# Designing a minibinder against YiaG

The target is the DNA-binding transcriptional regulator YiaG from Rhodocyclus tenuis.

Target sequence: MKSINAKTVSGADALALRREKKLNQAQFWGPIGVTQSGGSRYENGRNLPKPIRLLLAIAHGSEADSKKAVAQIRGEAS

Starting binder: MSEEEAEEARELAEAAKYILERIMELLKAENPSLSEAEVRQEAKKILQQLIDWLRSDGEDELAEVYERVFNKLLNS

Predicted structure:
């Protein structure tokens, strides 16, 4: 099971995870509302904004990764 | 509605459903005493925070996508 840390996950990490799951870019990025072309740019080094990193952890992370992402959102919501 | 627009709408609905299910499952696991209504309300707060961050980062179009899809699911 691949670990995703929403504070540090990169586009390269997302690419590696997508390949492990055997998903095309539309299948991987679509669940978080990112287009195939947008996902390709992230995989090629475009910076992942915080909300996108959190959504990656929720959509594709383990339950532990997703729990940490949700806890981060709740802890920063004020 | 074009075929492209119809497929986009389907993909957005699937994305929102997947994200919502993940959040609600995690909330139930962390807080087993919450009712389904309480879990749904908490999930709405989490999604709204994500939407606010997307807008703060200048991702207004993506924020509107999430707002439309997530509100549709949370109002069901």
């Amino acid at each position: 099971m691949k670990s995703i840390n929403a504070k540090t996950v990169s586009g390269a990490d997302a690419l590696a995870l997508r390949r492990e799951k055997k998903l095309n870019q539309a299948q991987f990025w679509g669940p978080i509302g990112v287009t195939q072309s947008g996902g390709s740019r992230y995989e090629n080094g475009r910076n992942l904004p915080k909300p996108i990193r959190l959504l990656l952890a929720i959509a594709h992370g383990s339950e532990a990764d997703s729990k940490k992402a949700v806890a981060q959102i709740r802890g920063e919501a004020s | 509605m074009s075929e492209e627009e119809a497929e986009e709408a389907r993909e957005l609905a699937e994305a929102a459903k997947y994200i919502l299910e993940r959040i609600m499952e995690l909330l139930k696991a962390e807080n087993p005493s919450l009712s389904e209504a309480e879990v749904r309300q908490e999930a709405k707060k989490i999604l709204q925070q994500l939407i606010d961050w997307l807008r703060s980062d200048g991702e207004d179009e993506l924020a509107e996508v999430y707002e439309r899809v997530f509100n549709k699911l949370l109002n069901s």

Every structure and binding outcome here is predicted by computation, and none comes from an experiment.

## Round 1

Problem: What do the binder changes Arg22Met, Leu26Val and Glu59Ser do together?

Solution: The variant scores level with the parent sequence, which stays. Met22 keeps contact with target Ile58 but loses arginine's hydrogen bonds, and Ser59 gives up a salt bridge to target Arg46. Val26 adds target Val70, perhaps offsetting these losses.

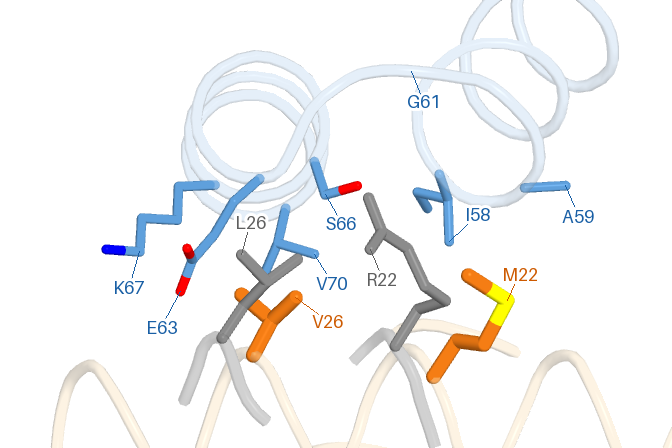
Arg22Met and Leu26Val, with old side chains gray, new ones orange, and target residues including Ile58, Ser66 and Val70 blue. Here and below, any dashes link polar atoms that lie close in one sampled model; the description keeps to bonds found in a majority of the models.

## Round 2

Problem: How does Glu42Gly, in the binder's second helix, fare?

Solution: Predicted binding is about the same, and the change is dropped. Glycine loses glutamate's packing and salt bridge with target Arg74, suggesting that this pairing contributes little.

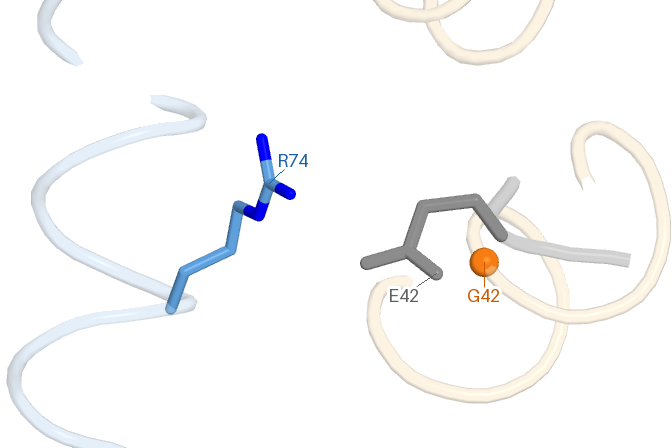
Glu42Gly beside target Arg74.

## Round 3

Problem: What follows from Ile19Val in the binder's first helix?

Solution: It is predicted to strengthen binding and joins the parent sequence. Isoleucine touches target Leu55, Ile58 and Ala59, whereas valine keeps only Leu55. Contacts appear elsewhere with target Gly33, Val34 and Ile52, so the smaller side chain may let the binder settle differently.

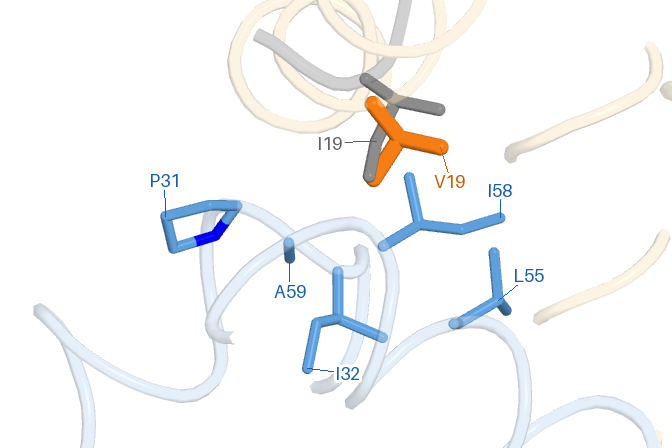
Ile19Val near target Leu55, Ile58 and Ala59.

## Round 4

Problem: How does the binder respond to Glu8Arg, Gln49Leu and Glu59Asp?

Solution: It scores far below the parent sequence, which stays. Arg8 loses target Thr35, and Leu49 trades target Ile73 for Arg74. The shorter Asp59 loses a hydrogen bond to target Tyr42 and contact with Pro49 and Ile52. No single change can be blamed.

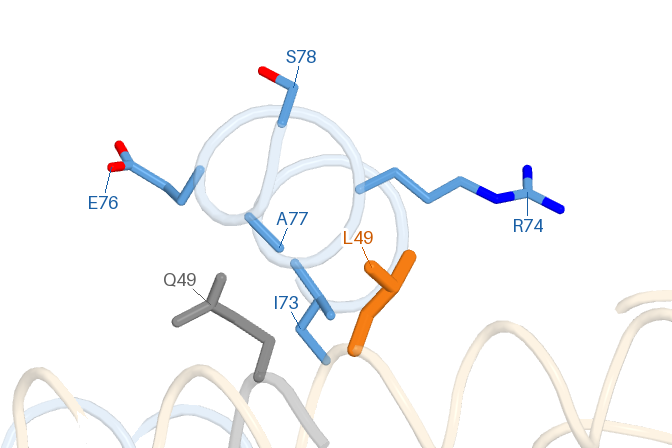
Gln49Leu near target Ile73, Arg74 and Ala77.

## Round 5

Problem: What happens with Leu27Gly, Glu30Asp and Leu54Val in the binder?

Solution: The trio badly underperforms in silico and is discarded. Gly27 loses target Arg74, Asp30 loses the salt bridge to target Lys67, and Val54 still meets target Pro51. Glycine may also loosen the first helix, though its effect is not isolated.

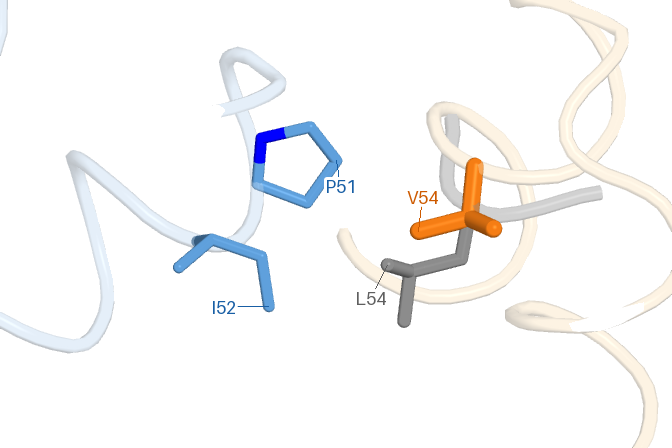
Leu54Val beside target Pro51 and Ile52.

## Round 6

Problem: Where do Tyr18Pro, Leu54Phe and Val69Leu take the binder?

Solution: It becomes far more likely to bind, by the model, and all three changes carry forward. Leu54 reaches only target Pro51, while Phe54 also covers target Ile52 and Leu55. Pro18 gives up tyrosine's contacts with target Pro31 and Ala59, and binder position 69 has no lasting contact either way. The aromatic ring plausibly fills a hydrophobic patch, but the gain belongs to the set.

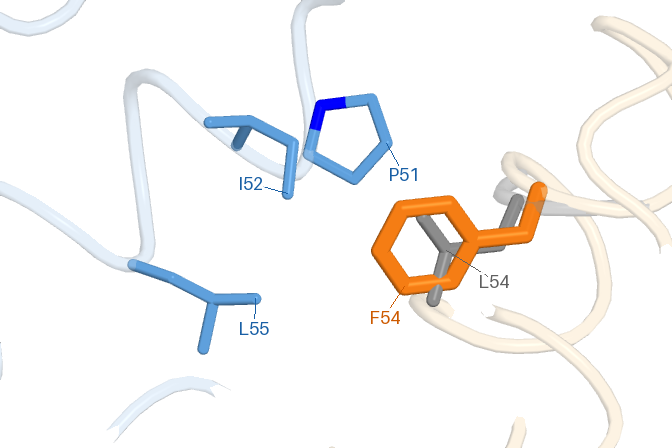
Leu54Phe with target Pro51, Ile52 and Leu55.

## Round 7

Problem: What does Leu27Lys do in the binder's first helix?

Solution: It is predicted to weaken binding sharply, so leucine stays. Leucine only grazes target Val70 and Arg74, while lysine puts a positive charge near that arginine. Repulsion may account for part of the loss.

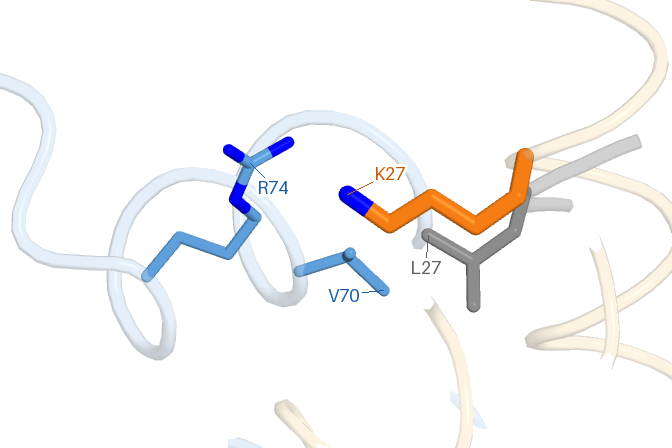
Leu27Lys near target Val70 and Arg74.

## Round 8

Problem: How does the binder change Leu26Val fare alone?

Solution: It roughly ties with the parent sequence in silico and is not kept. Both side chains rest against target Ser66 and Val70, and valine adds target Lys67. Either aliphatic residue seems adequate.

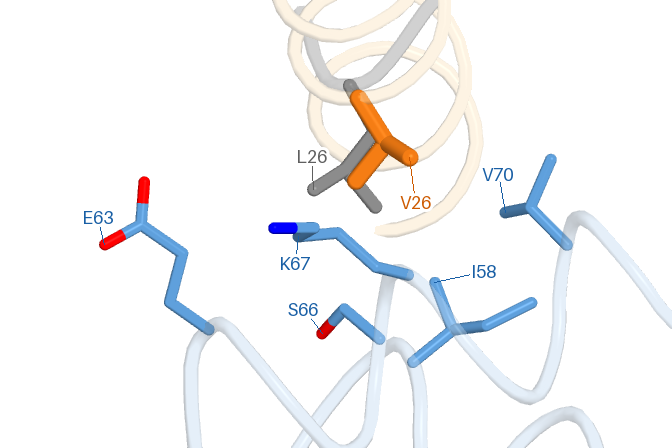
Leu26Val with target Ser66, Lys67 and Val70.

## Round 9

Problem: What is the effect of Trp53Met in the binder's second helix?

Solution: The variant scores below the parent sequence, so tryptophan stays. Its broad ring spans target Lys50, Pro51, Leu54, Ile73 and Glu76. Methionine retains the hydrophobic partners but loses Lys50 and Glu76, suggesting that breadth matters.

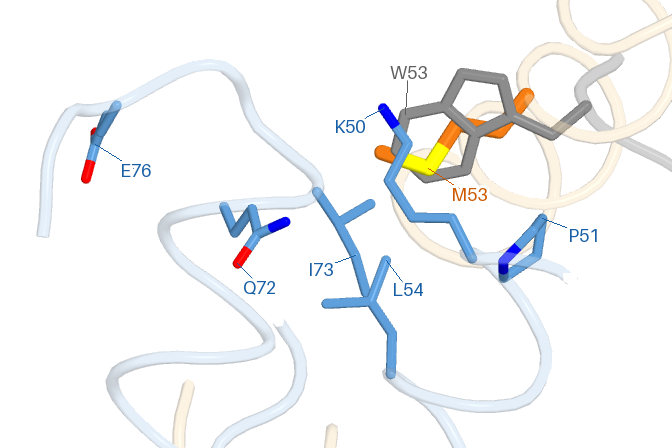
Trp53Met among target Lys50, Pro51, Leu54, Ile73 and Glu76.

## Round 10

Problem: What if the binder combines Leu26Val, Ile46Val and Trp53Met?

Solution: The combination underperforms in silico and is set aside. Val26 adds target Lys67, and Val46 keeps isoleucine's partners, target Ile73 and Arg74. Met53 again loses target Lys50 and Glu76 and, given round 9, is the likeliest cause.

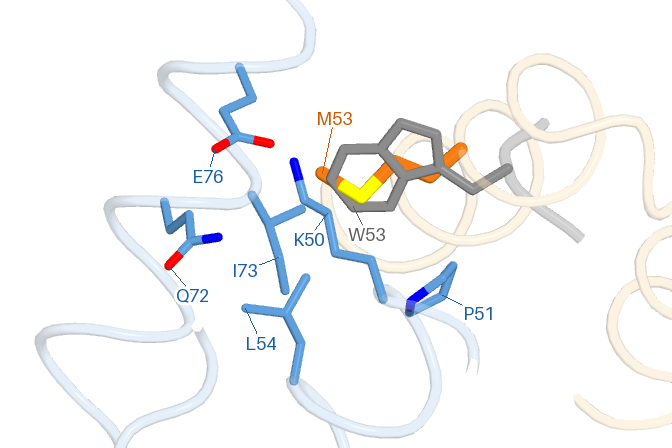
Trp53Met near target Lys50, Pro51, Ile73 and Glu76.

## Round 11

Problem: How do Gln49Phe, Val65Ser and Tyr66Ser affect the binder?

Solution: By the model, it is much less likely to bind, and none is kept. Phe49 adds target Glu76, and Ser65 hydrogen-bonds to the backbone of target Gly33. Ser66, however, loses tyrosine's packing against target Ile32 and Leu55 and its hydrogen bond to the Ile32 backbone, which may outweigh those additions.

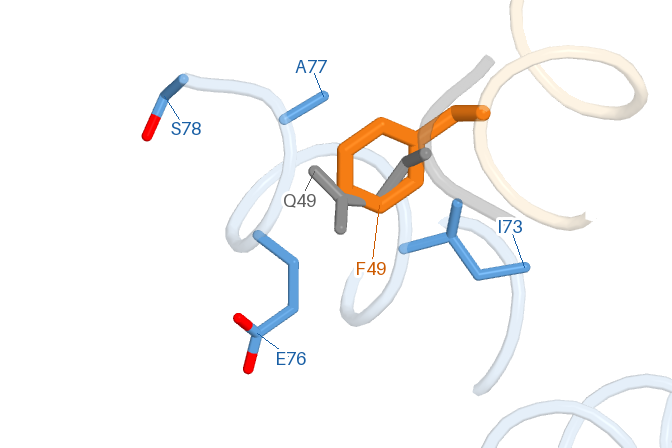
Gln49Phe beside target Ile73, Glu76 and Ala77.

## Round 12

Problem: What comes of Phe54Arg in the binder's second helix?

Solution: It scores far below the parent sequence, and phenylalanine remains. Arginine holds on to target Pro51 but loses Ile52 and Leu55. A charged group probably suits this nonpolar patch poorly.

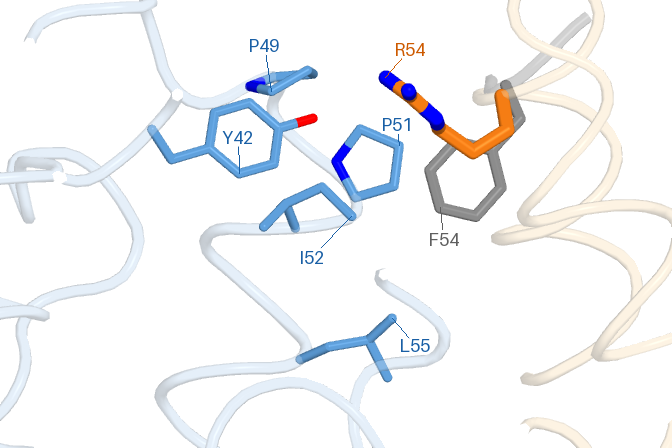
Phe54Arg with target Pro51, Ile52 and Leu55.

## Round 13

Problem: What do Leu12Ile, Ala15Leu and Gln49Gly do to the binder?

Solution: Together they are predicted to weaken binding greatly and are dropped. Ile12 loses target Thr35, while Leu15 meets target Gly30 as alanine does. Gly49 loses target Ala77 and only brushes Ile73. Crowding at binder position 15 or a floppier second helix could be responsible.

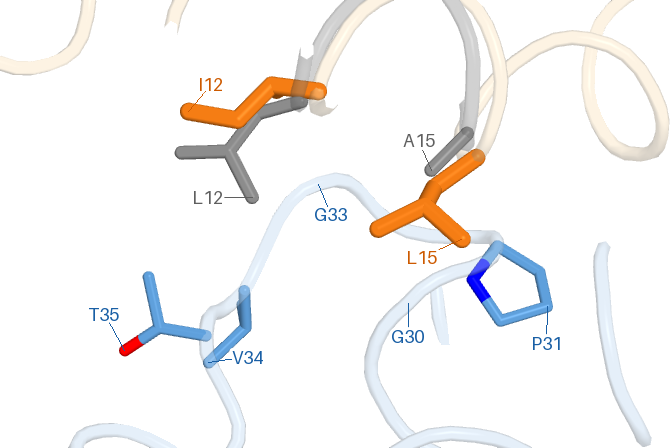
Leu12Ile and Ala15Leu near target Gly30, Gly33 and Thr35.

## Round 14

Problem: How does the binder fare with Leu12Ile alone?

Solution: It scores about the same, leaving the parent sequence in place. Isoleucine keeps target Thr35 and adds Gly33. This points to the other changes, or the combination, as the trouble in round 13.

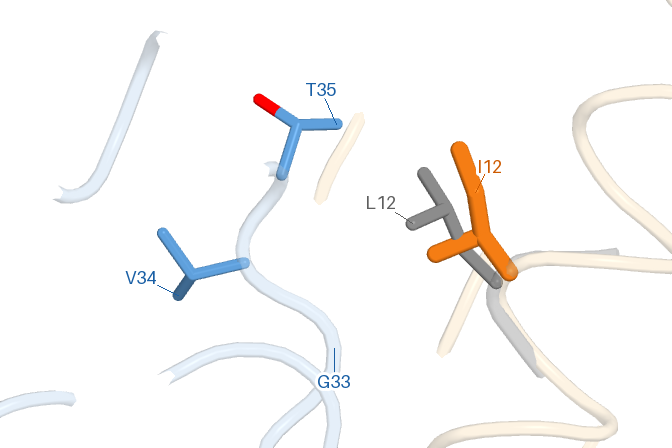
Leu12Ile beside target Gly33, Val34 and Thr35.

## Round 15

Problem: What does Leu50Phe do in the binder's second helix?

Solution: Binding becomes less likely, by the model, so leucine stays. Phenylalanine keeps target Pro51, Leu55 and Ile73 and adds Leu54. Elsewhere, contacts with target Ile58 and Val70 are lost, so the bulkier ring may shift the fit.

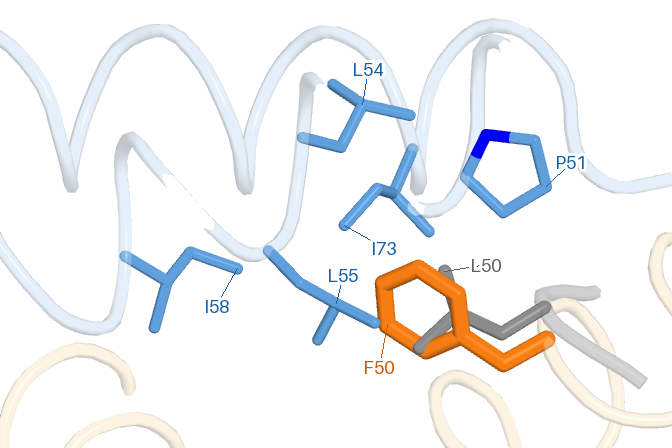
Leu50Phe among target Pro51, Leu54, Leu55 and Ile73.

## Round 16

Problem: How does Ala16Gly play out in the binder's first helix?

Solution: It underperforms heavily in silico and is discarded. Alanine lightly touches the target from Gly30 to Gly33, and glycine skims only Pro31. Such faint contacts hardly explain the drop, but glycine may destabilize the helix.

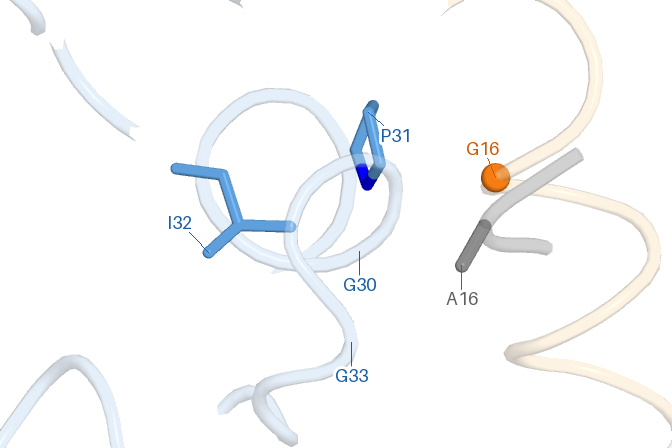
Ala16Gly near target Gly30, Pro31, Ile32 and Gly33.

## Round 17

Problem: What results from the binder change Leu27Tyr?

Solution: The variant scores far below the parent sequence and is not kept. Tyrosine lies against target Arg74, which leucine only grazes, and binder Glu42 loses its salt bridge there. That bridge seems dispensable in round 2, so a poor fit of the larger, more polar side chain may matter more.

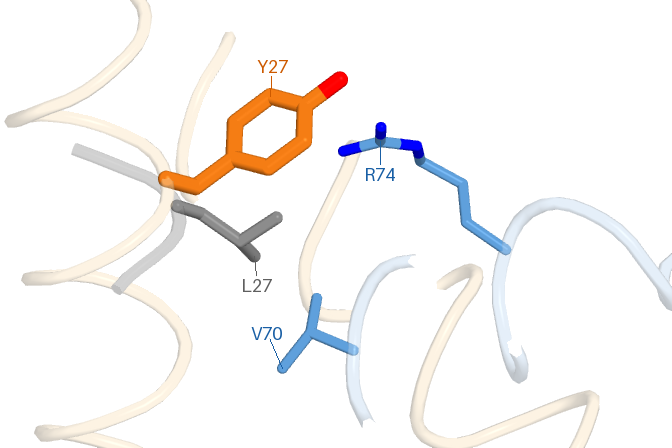
Leu27Tyr beside target Val70 and Arg74.

## What the target wants

The best design comes from round 6. It carries Tyr18Pro, Ile19Val, Leu54Phe and Val69Leu, scores far above the start, and has a confidently predicted interface.

Final binder: MSEEEAEEARELAEAAKPVLERIMELLKAENPSLSEAEVRQEAKKILQQLIDWFRSDGEDELAEVYERLFNKLLNS

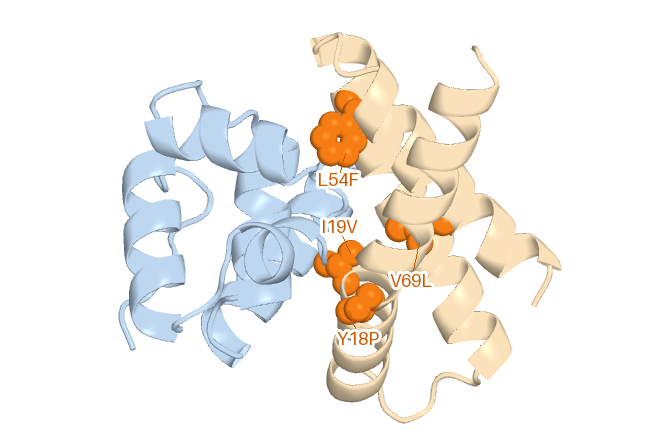
The final complex, with the target pale blue, the binder pale orange and side chains that differ from the start as orange spheres.

The predictions favor a hydrophobic face on the binder's second helix: leucine at 50, tryptophan at 53 and phenylalanine at 54, together covering target Pro51, Ile52, Leu54, Leu55 and Ile73. On the binder's first helix, they favor alanine at 16, compact valine at 19 and leucine at 27. Binder Tyr66, against target Ile32, and binder Gln49, against target Ile73 and Ala77, also look worth keeping, though neither is changed alone.

Similar aliphatic residues appear tolerated at binder positions 12 and 26, and the salt bridge from 42 seems optional. The predictions disfavor glycine at 16, lysine or tyrosine at 27, phenylalanine at 50, methionine at 53 and arginine at 54.